# Mutating a minibinder against a Herminiimonas phage tail protein

The starting design was a 79-residue minibinder that sat against the loops and strands of a phage tail protein from Herminiimonas.

Target sequence: MKCIDVFQADYKGFLLFQTVANELALAPGVFNRPYLSYDERPHEAPPGMVNRRNLPINDAWVLVEDHRDDVLYYVVAPATEEKPAVIAQYHLDQLVEVDGVQVSYDGGGPIPYWLTDVAPVPAPAPAPEQLT

Starting design: GKEYVRSRILIFRKDPKKIKKLKKLFKKFDVELIEEEEKKDYKEFIVRSLTENYDEFEYYVVKKEPKLEVNISAITIEN

Backbone model:
Amino acid sequence: MKCIDVFQADYKGFLLFQTVANELALAPGVFNRPYLSYDERPHEAPPGMVNRRNLPINDAWVLVEDHRDDVLYYVVAPATEEKPAVIAQYHLDQLVEVDGVQVSYDGGGPIPYWLTDVAPVPAPAPAPEQLT
Amino acid sequence: GKEYVRSRILIFRKDPKKIKKLKKLFKKFDVELIEEEEKKDYKEFIVRSLTENYDEFEYYVVKKEPKLEVNISAITIEN
Repeated sequence: MKCIDVFQADYKGFLLFQTVANELALAPGVFNRPYLSYDERPHEAPPGMVNRRNLPINDAWVLVEDHRDDVLYYVVAPATEEKPAVIAQYHLDQLVEVDGVQVSYDGGGPIPYWLTDVAPVPAPAPAPEQLT
Repeated sequence: GKEYVRSRILIFRKDPKKIKKLKKLFKKFDVELIEEEEKKDYKEFIVRSLTENYDEFEYYVVKKEPKLEVNISAITIEN
């Protein structure tokens, strides 16, 4: 039984794992290719990088920064003269408005400028009520 | 025959209608479901069947049911 090595991606094009496509016993010369699999061998990925299909073209693996497991933060409301900025944890694919444009991030590629991996510093507590 | 194959089947779109249809095909081809596991981005089935039943199941899914968008791969051959 012949088989060929293939490389499985998810719907966003991120490499998942290596697997095989077997020749169909009932149709010699035809291979059972997994859906979203590719014959092209991925690049060797250094730490912090992952292979991803260059969608929508879909003709190559490209190495991108892998931030899918990072804890990221974004500005919910900017600081005003009276209030500090409101910062919240960002969840992948969440839509946020930045400069009047709806944007999102799926964790592949450089962290956009509107996200940070630095946790917000809590504001100092106000002085306690003075009693005499 | 007495030769068995253990196989992995993945569904990347977790559509309940596709899963139900796949399980009906398991019964049609006498494919024994051993375990199933929900993953974040796909559902995995581990199955066992006679080799001739696996060959017919694989052919049918690849040729007649491509819209299921499932991945079928043999893991091991058992005698």

The binder's second helix laid D55, E58, Y59 and V62 against the target's L24 to A27 loop and N32. On its fourth strand, N71 hydrogen-bonded to target Q8 and Y35, and the I72 backbone to target N32. Binder L10 rested on target F17, while binder F12, R13 and E69 gathered around target Y11.

Every structure here was predicted, and every change in binding was computed from those structures rather than measured. Each design was made from, and compared with, the best one so far, called the reference.

1. D41P/E56L left computed binding about the same. Binder D41 had sat near the like-charged target D10, whereas proline packed against target D10 and L16. Binder Y42 also reached target L16, and the new leucine settled on target L26. These contacts looked favorable but brought no clear gain, and the mutations were dropped.

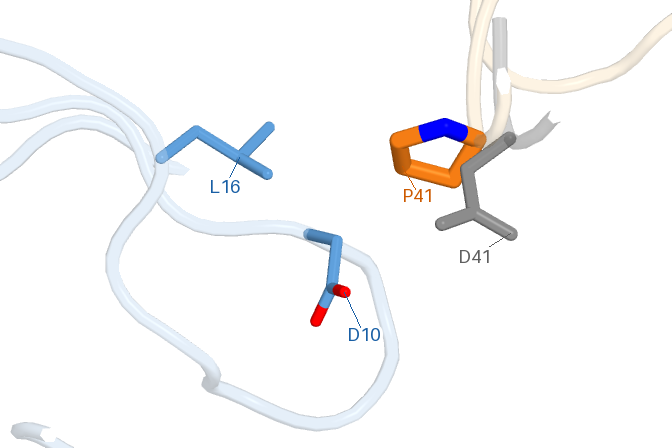
D41P is shown with the old side chain in gray, the new one in orange, and target D10 and L16 in blue. Dashes in these pictures mark polar contacts in a single prediction; some don't hold up in repeat predictions, and the text doesn't count them.

2. T51K made no real difference to predicted affinity. Neither threonine nor lysine at this second-helix position kept in contact with the target, so the reference stood.

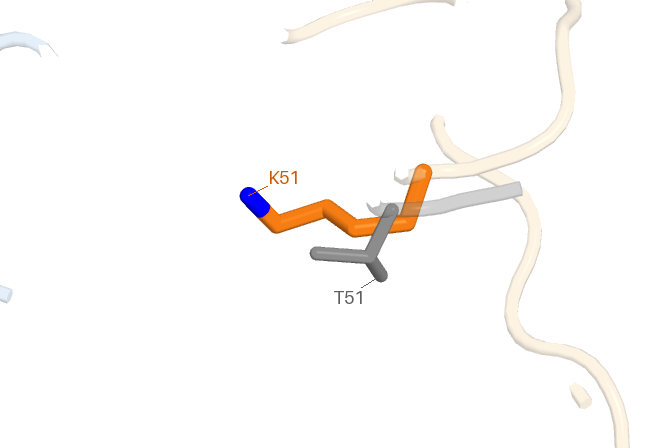
T51K is shown, with no target residue near enough to draw.

3. L10N/K63H was predicted to diminish binding. Binder L10, on the first strand, had rested on target F17, while binder K63 only grazed target V30. The mutant could not be placed reliably. A polar asparagine may suit that aromatic ring poorly, though the two mutations were not separated.

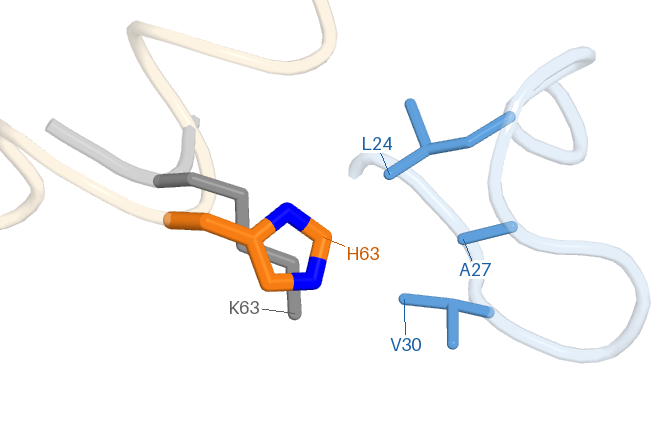
K63H is shown beside target L24, A27 and V30.

4. With F12M/E58P/V70I, computed binding went down, and the binder's position became uncertain. Binder E58 had packed against target L24 and hydrogen-bonded to target N32. Proline cannot make that side-chain bond and tends to disrupt helices, so it was a plausible culprit. The loop mutations, beside target Q8, Y11 and Y35, may also have contributed.

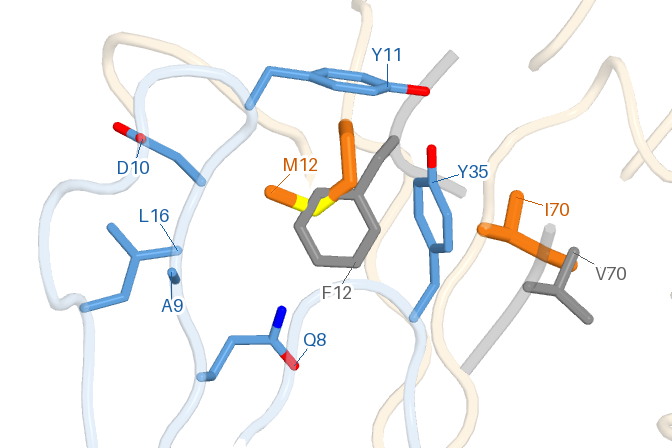
F12M and V70I appear with target residues including Q8, Y11 and Y35.

5. L10P/K63R/N71K was expected to reduce affinity. No dependable structure emerged, leaving only the old contacts as a guide. Proline could have distorted the strand facing target F17, and lysine replaced an asparagine bonded to target Q8 and Y35. Blame could not be assigned to any one mutation.

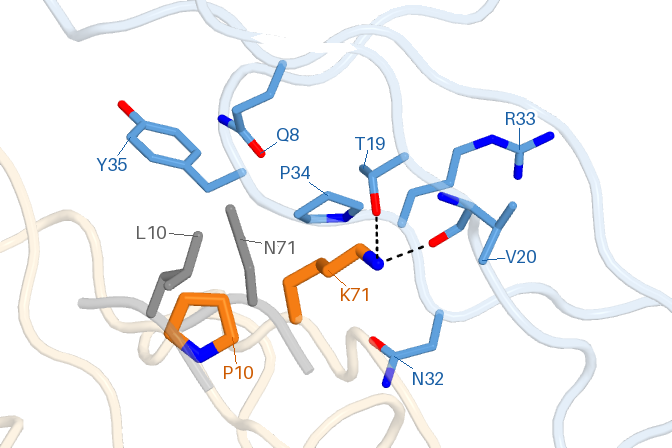
N71K and L10P appear with target residues including Q8, P34 and Y35.

6. F12P/K40R/D41N was predicted to boost binding and became the reference. Where lysine had made no lasting contact, binder R40 formed a salt bridge with target D69 and bonded to the backbone of target R68, despite their like charges. Binder N41 replaced a likely repulsion from target D10 with a hydrogen bond and lay against target Y11 and K12. Binder position 12 shifted from target Q8 and Y11 to Y35 and L36. Elsewhere, binder Y42 gained target L16, while binder R13 and E69 lost their bonds to target Y11. A better match to the two target aspartates plausibly helped, although no mutation was isolated.

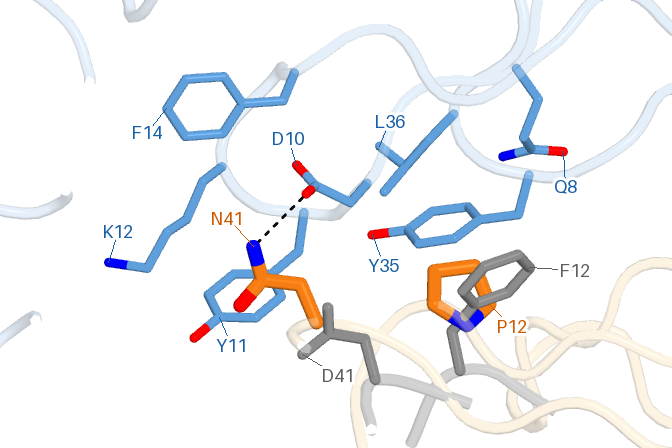
F12P and D41N are shown among target residues including D10, Y11, K12, Y35 and L36.

7. Computed binding went up with I34L/N71G, and both were carried forward. Binder position 34, on the second strand, had no stable target contact either way. Glycine gave up the asparagine's bonds to target Q8 and Y35, but neighboring binder V70 gained a backbone-to-backbone hydrogen bond with Y35. Removing the side chain may have let the main chains pair.

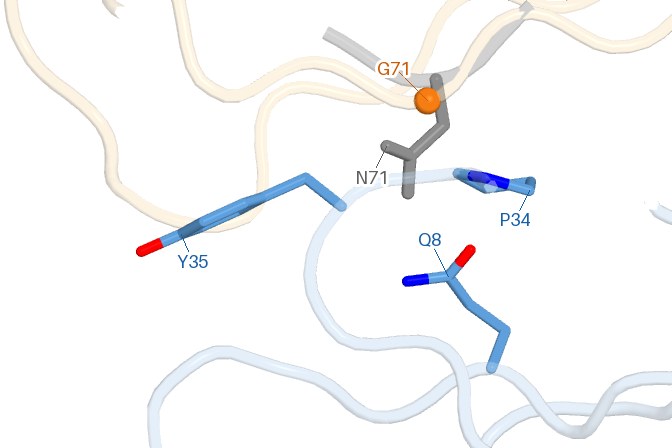
N71G is shown with target Q8, P34 and Y35.

8. R8V/E56V/Y59L sent computed binding sharply down. In the reference, binder R8 lay on target F17, and binder E56 and Y59 covered target L26, with the tyrosine also reaching target A27. Smaller side chains may have fallen short of these surfaces, but the predicted complex was too uncertain to tell.

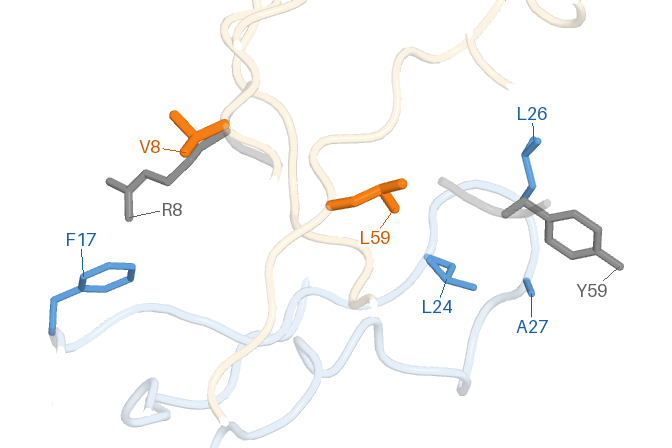
Y59L and R8V, laid onto the earlier design's pose, appear with target F17, L24, L26 and A27.

9. R13H/V70P was predicted to diminish binding. Histidine only brushed target Y11, against which arginine had packed. Proline, which has no amide hydrogen, lost the backbone bond from binder V70 to target Y35. Either loss could have accounted for the decline.

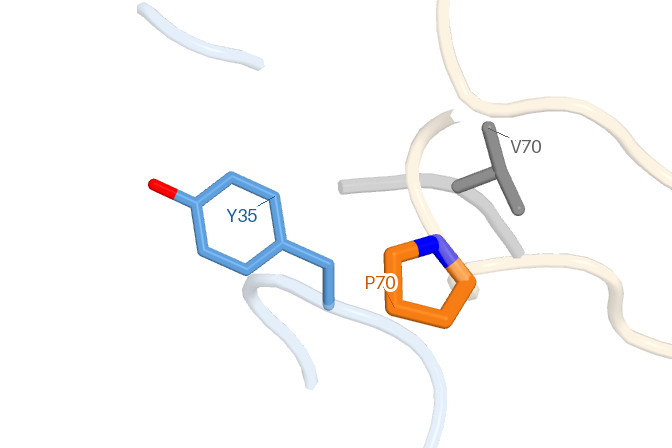
V70P is shown beside target Y35.

10. I72Y, on the fourth strand, was expected to reduce affinity. The tyrosine lay against target N32 and P34, and its backbone bond moved from target N32 to T19. Binder S73 gained contact with target F17, but binder E69 lost its bond to target Y35. The larger ring seemed to have nudged the strand into a less favorable arrangement.

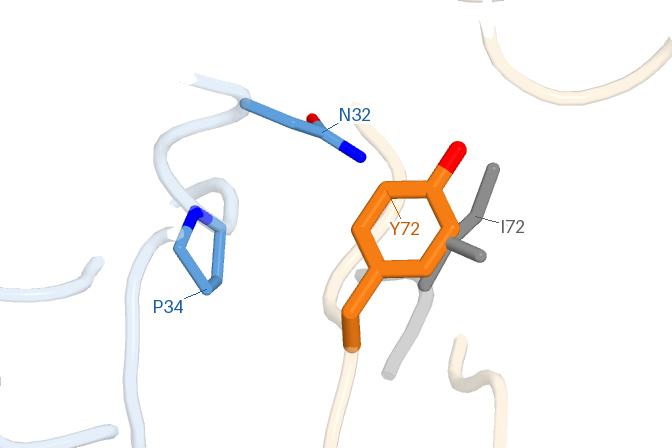
I72Y is shown with target N32 and P34.

11. K63I was expected to enhance affinity and joined the reference. Lysine had only skimmed target L24 from the second helix, whereas isoleucine packed against it. A branched, nonpolar side chain probably suited this hydrophobic spot better than a flexible, charged one.

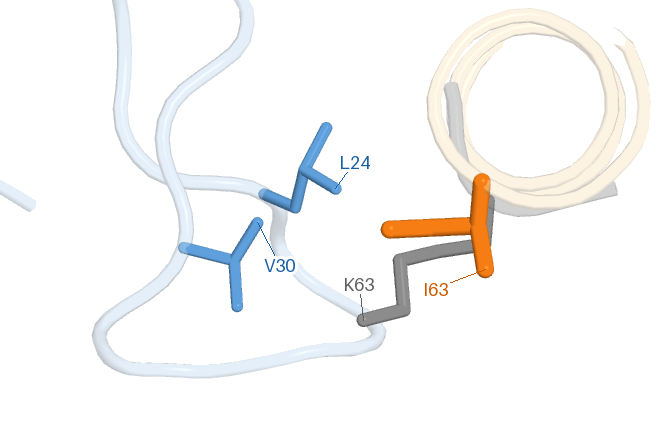
K63I is shown next to target L24 and V30.

12. N41F/D55Y/E56D was predicted to diminish binding greatly. Phenylalanine still touched target D10 but lost the hydrogen bond to it and the contact with target K12. Binder Y55 kept the same partners, target A25 and L26, while the shorter D56 hardly reached L26. Binder P12 also came off target Y11, where it lay in the reference. Several losses may have added up.

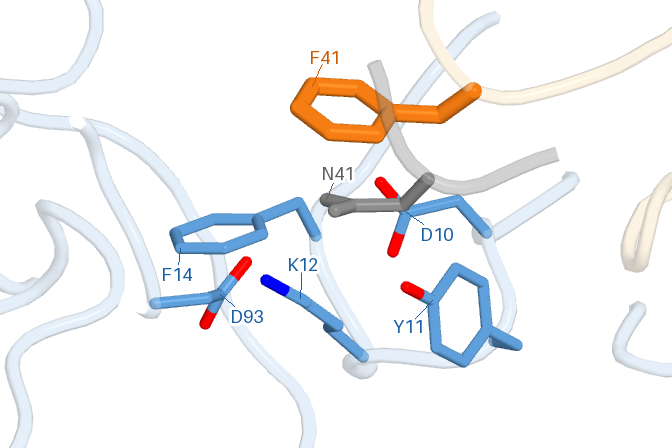
N41F appears with target residues including D10, Y11 and K12.

13. With I63V, computed binding held about level, and isoleucine stayed. Valine made only glancing contact with target L24 and V30. This suggested that replacing lysine with a branched, nonpolar residue mattered more than close packing against L24.

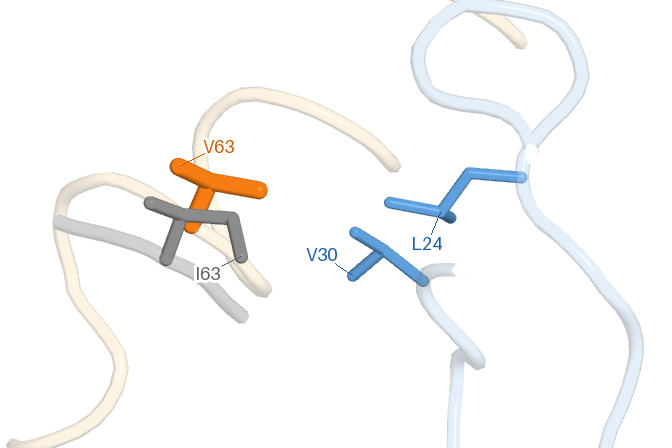
I63V is shown next to target L24 and V30.

14. P12K was predicted to boost binding, and it was kept. The binder's new lysine still packed against target Y11 and added a backbone hydrogen bond to it. Replacing proline frees an amide and loosens the loop, so the gain may have owed more to the backbone than to the charge.

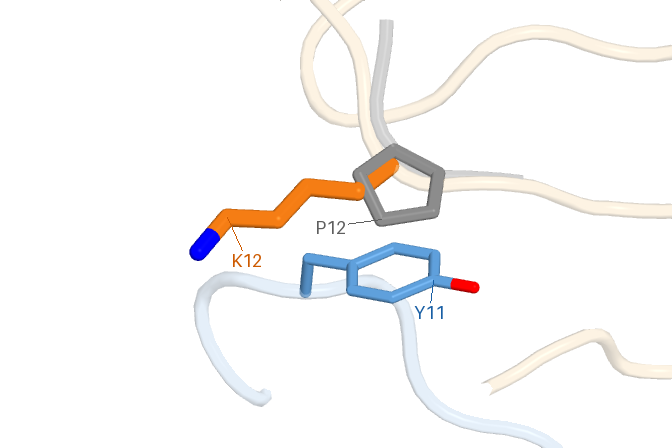
P12K is shown against target Y11.

15. F26L left predicted affinity essentially unchanged and was not kept. This position on the binder's first helix made no persistent target contact with either side chain.

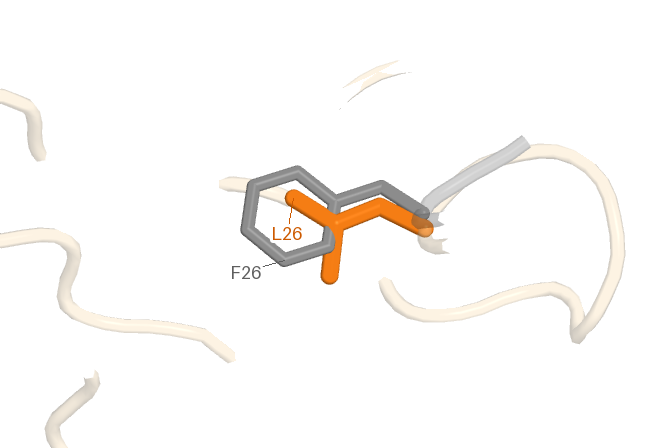
F26L is shown, with no target residue close enough to include.

16. Computed binding also stayed about the same with A74M, so alanine remained. Although the binder's fourth strand ran along the interface, neither residue at this position engaged the target consistently.

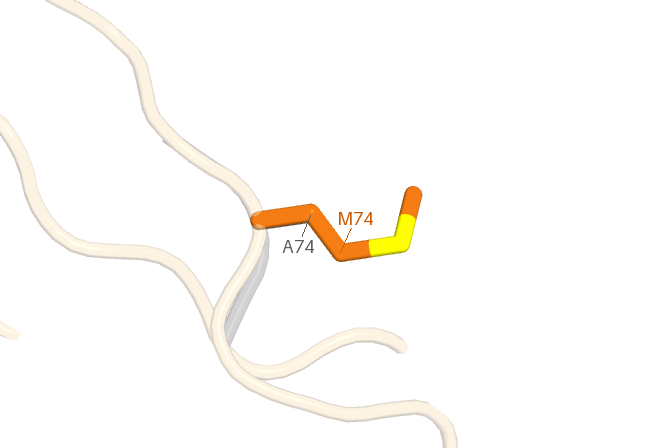
A74M is shown without target residues, none being within drawing range.

17. K12L was expected to reduce affinity. Leucine turned toward target Y35 and L36, giving up the packing and backbone bond with target Y11. Binder E69 lost its own backbone bond to Y11, and binder Y42 left target D10 and Y11. New contacts from binder R13 to target Y11 and binder R40 to target R68 apparently did not compensate. A free amide alone therefore seemed insufficient, as the side chain also influenced where the loop lay.

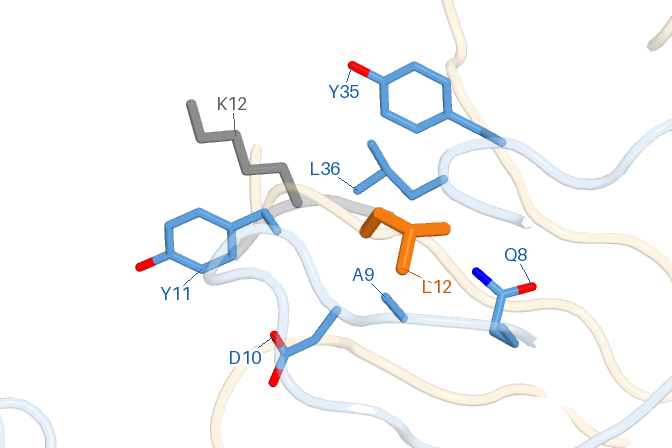
K12L appears with target residues including Y11, Y35 and L36.

18. With L10F, computed binding went down steeply. In the reference, binder L10 packed against target Q8 and F17 and made a backbone bond to target Y11. The mutant had no trustworthy placement, but since phenylalanine is also hydrophobic, its size or shape was the likely problem.

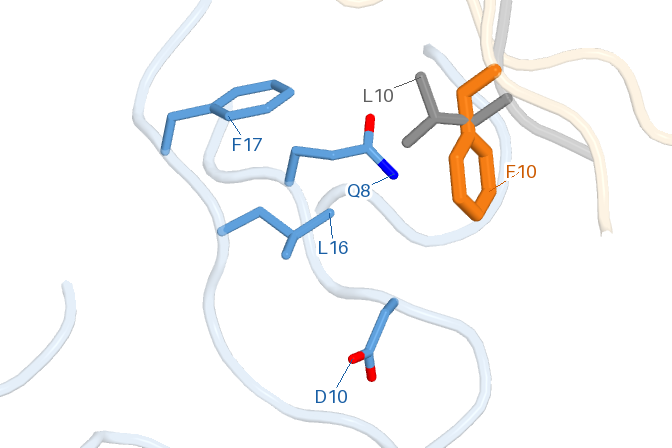
L10F is shown with target Q8, D10, L16 and F17.

The best overall was design 14, which carried F12K/I34L/K40R/D41N/K63I/N71G relative to the start. Its interface was modelled with confidence, and its computed binding was far above that of the starting design.

Final design: GKEYVRSRILIKRKDPKKIKKLKKLFKKFDVELLEEEEKRNYKEFIVRSLTENYDEFEYYVVIKEPKLEVGISAITIEN

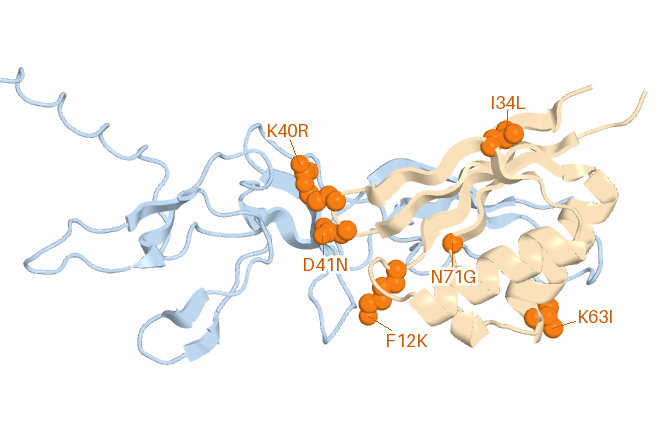
The final complex is shown with the target in pale blue, the binder in pale orange, and side chains that differ from the start as orange spheres.

For this target, the predictions favored close packing supported by backbone hydrogen bonds. Around target Q8, Y11 and F17, that meant binder R8, a leucine at 10, and lysine rather than proline or leucine at 12. Near target D69 and D10, they favored a positive arginine at binder 40 and a neutral, hydrogen-bonding asparagine at 41, which arrived together, with the aromatic Y42 alongside.

Against target L24 to A27 and N32, the favored helix retained D55, E56, E58, Y59 and V62, with isoleucine or valine at 63. Toward target Y35, N32 and T19, binder E69, I72 and S73 supplied hydrogen bonds, and glycine sufficed at 71.

The predictions argued most directly against aromatic bulk at binder 10 and 72. With less certainty, because the mutations came in groups, they also disfavored proline at 10, 58 or 70, asparagine at 10, phenylalanine at 41, and smaller side chains at 8, 56 and 59.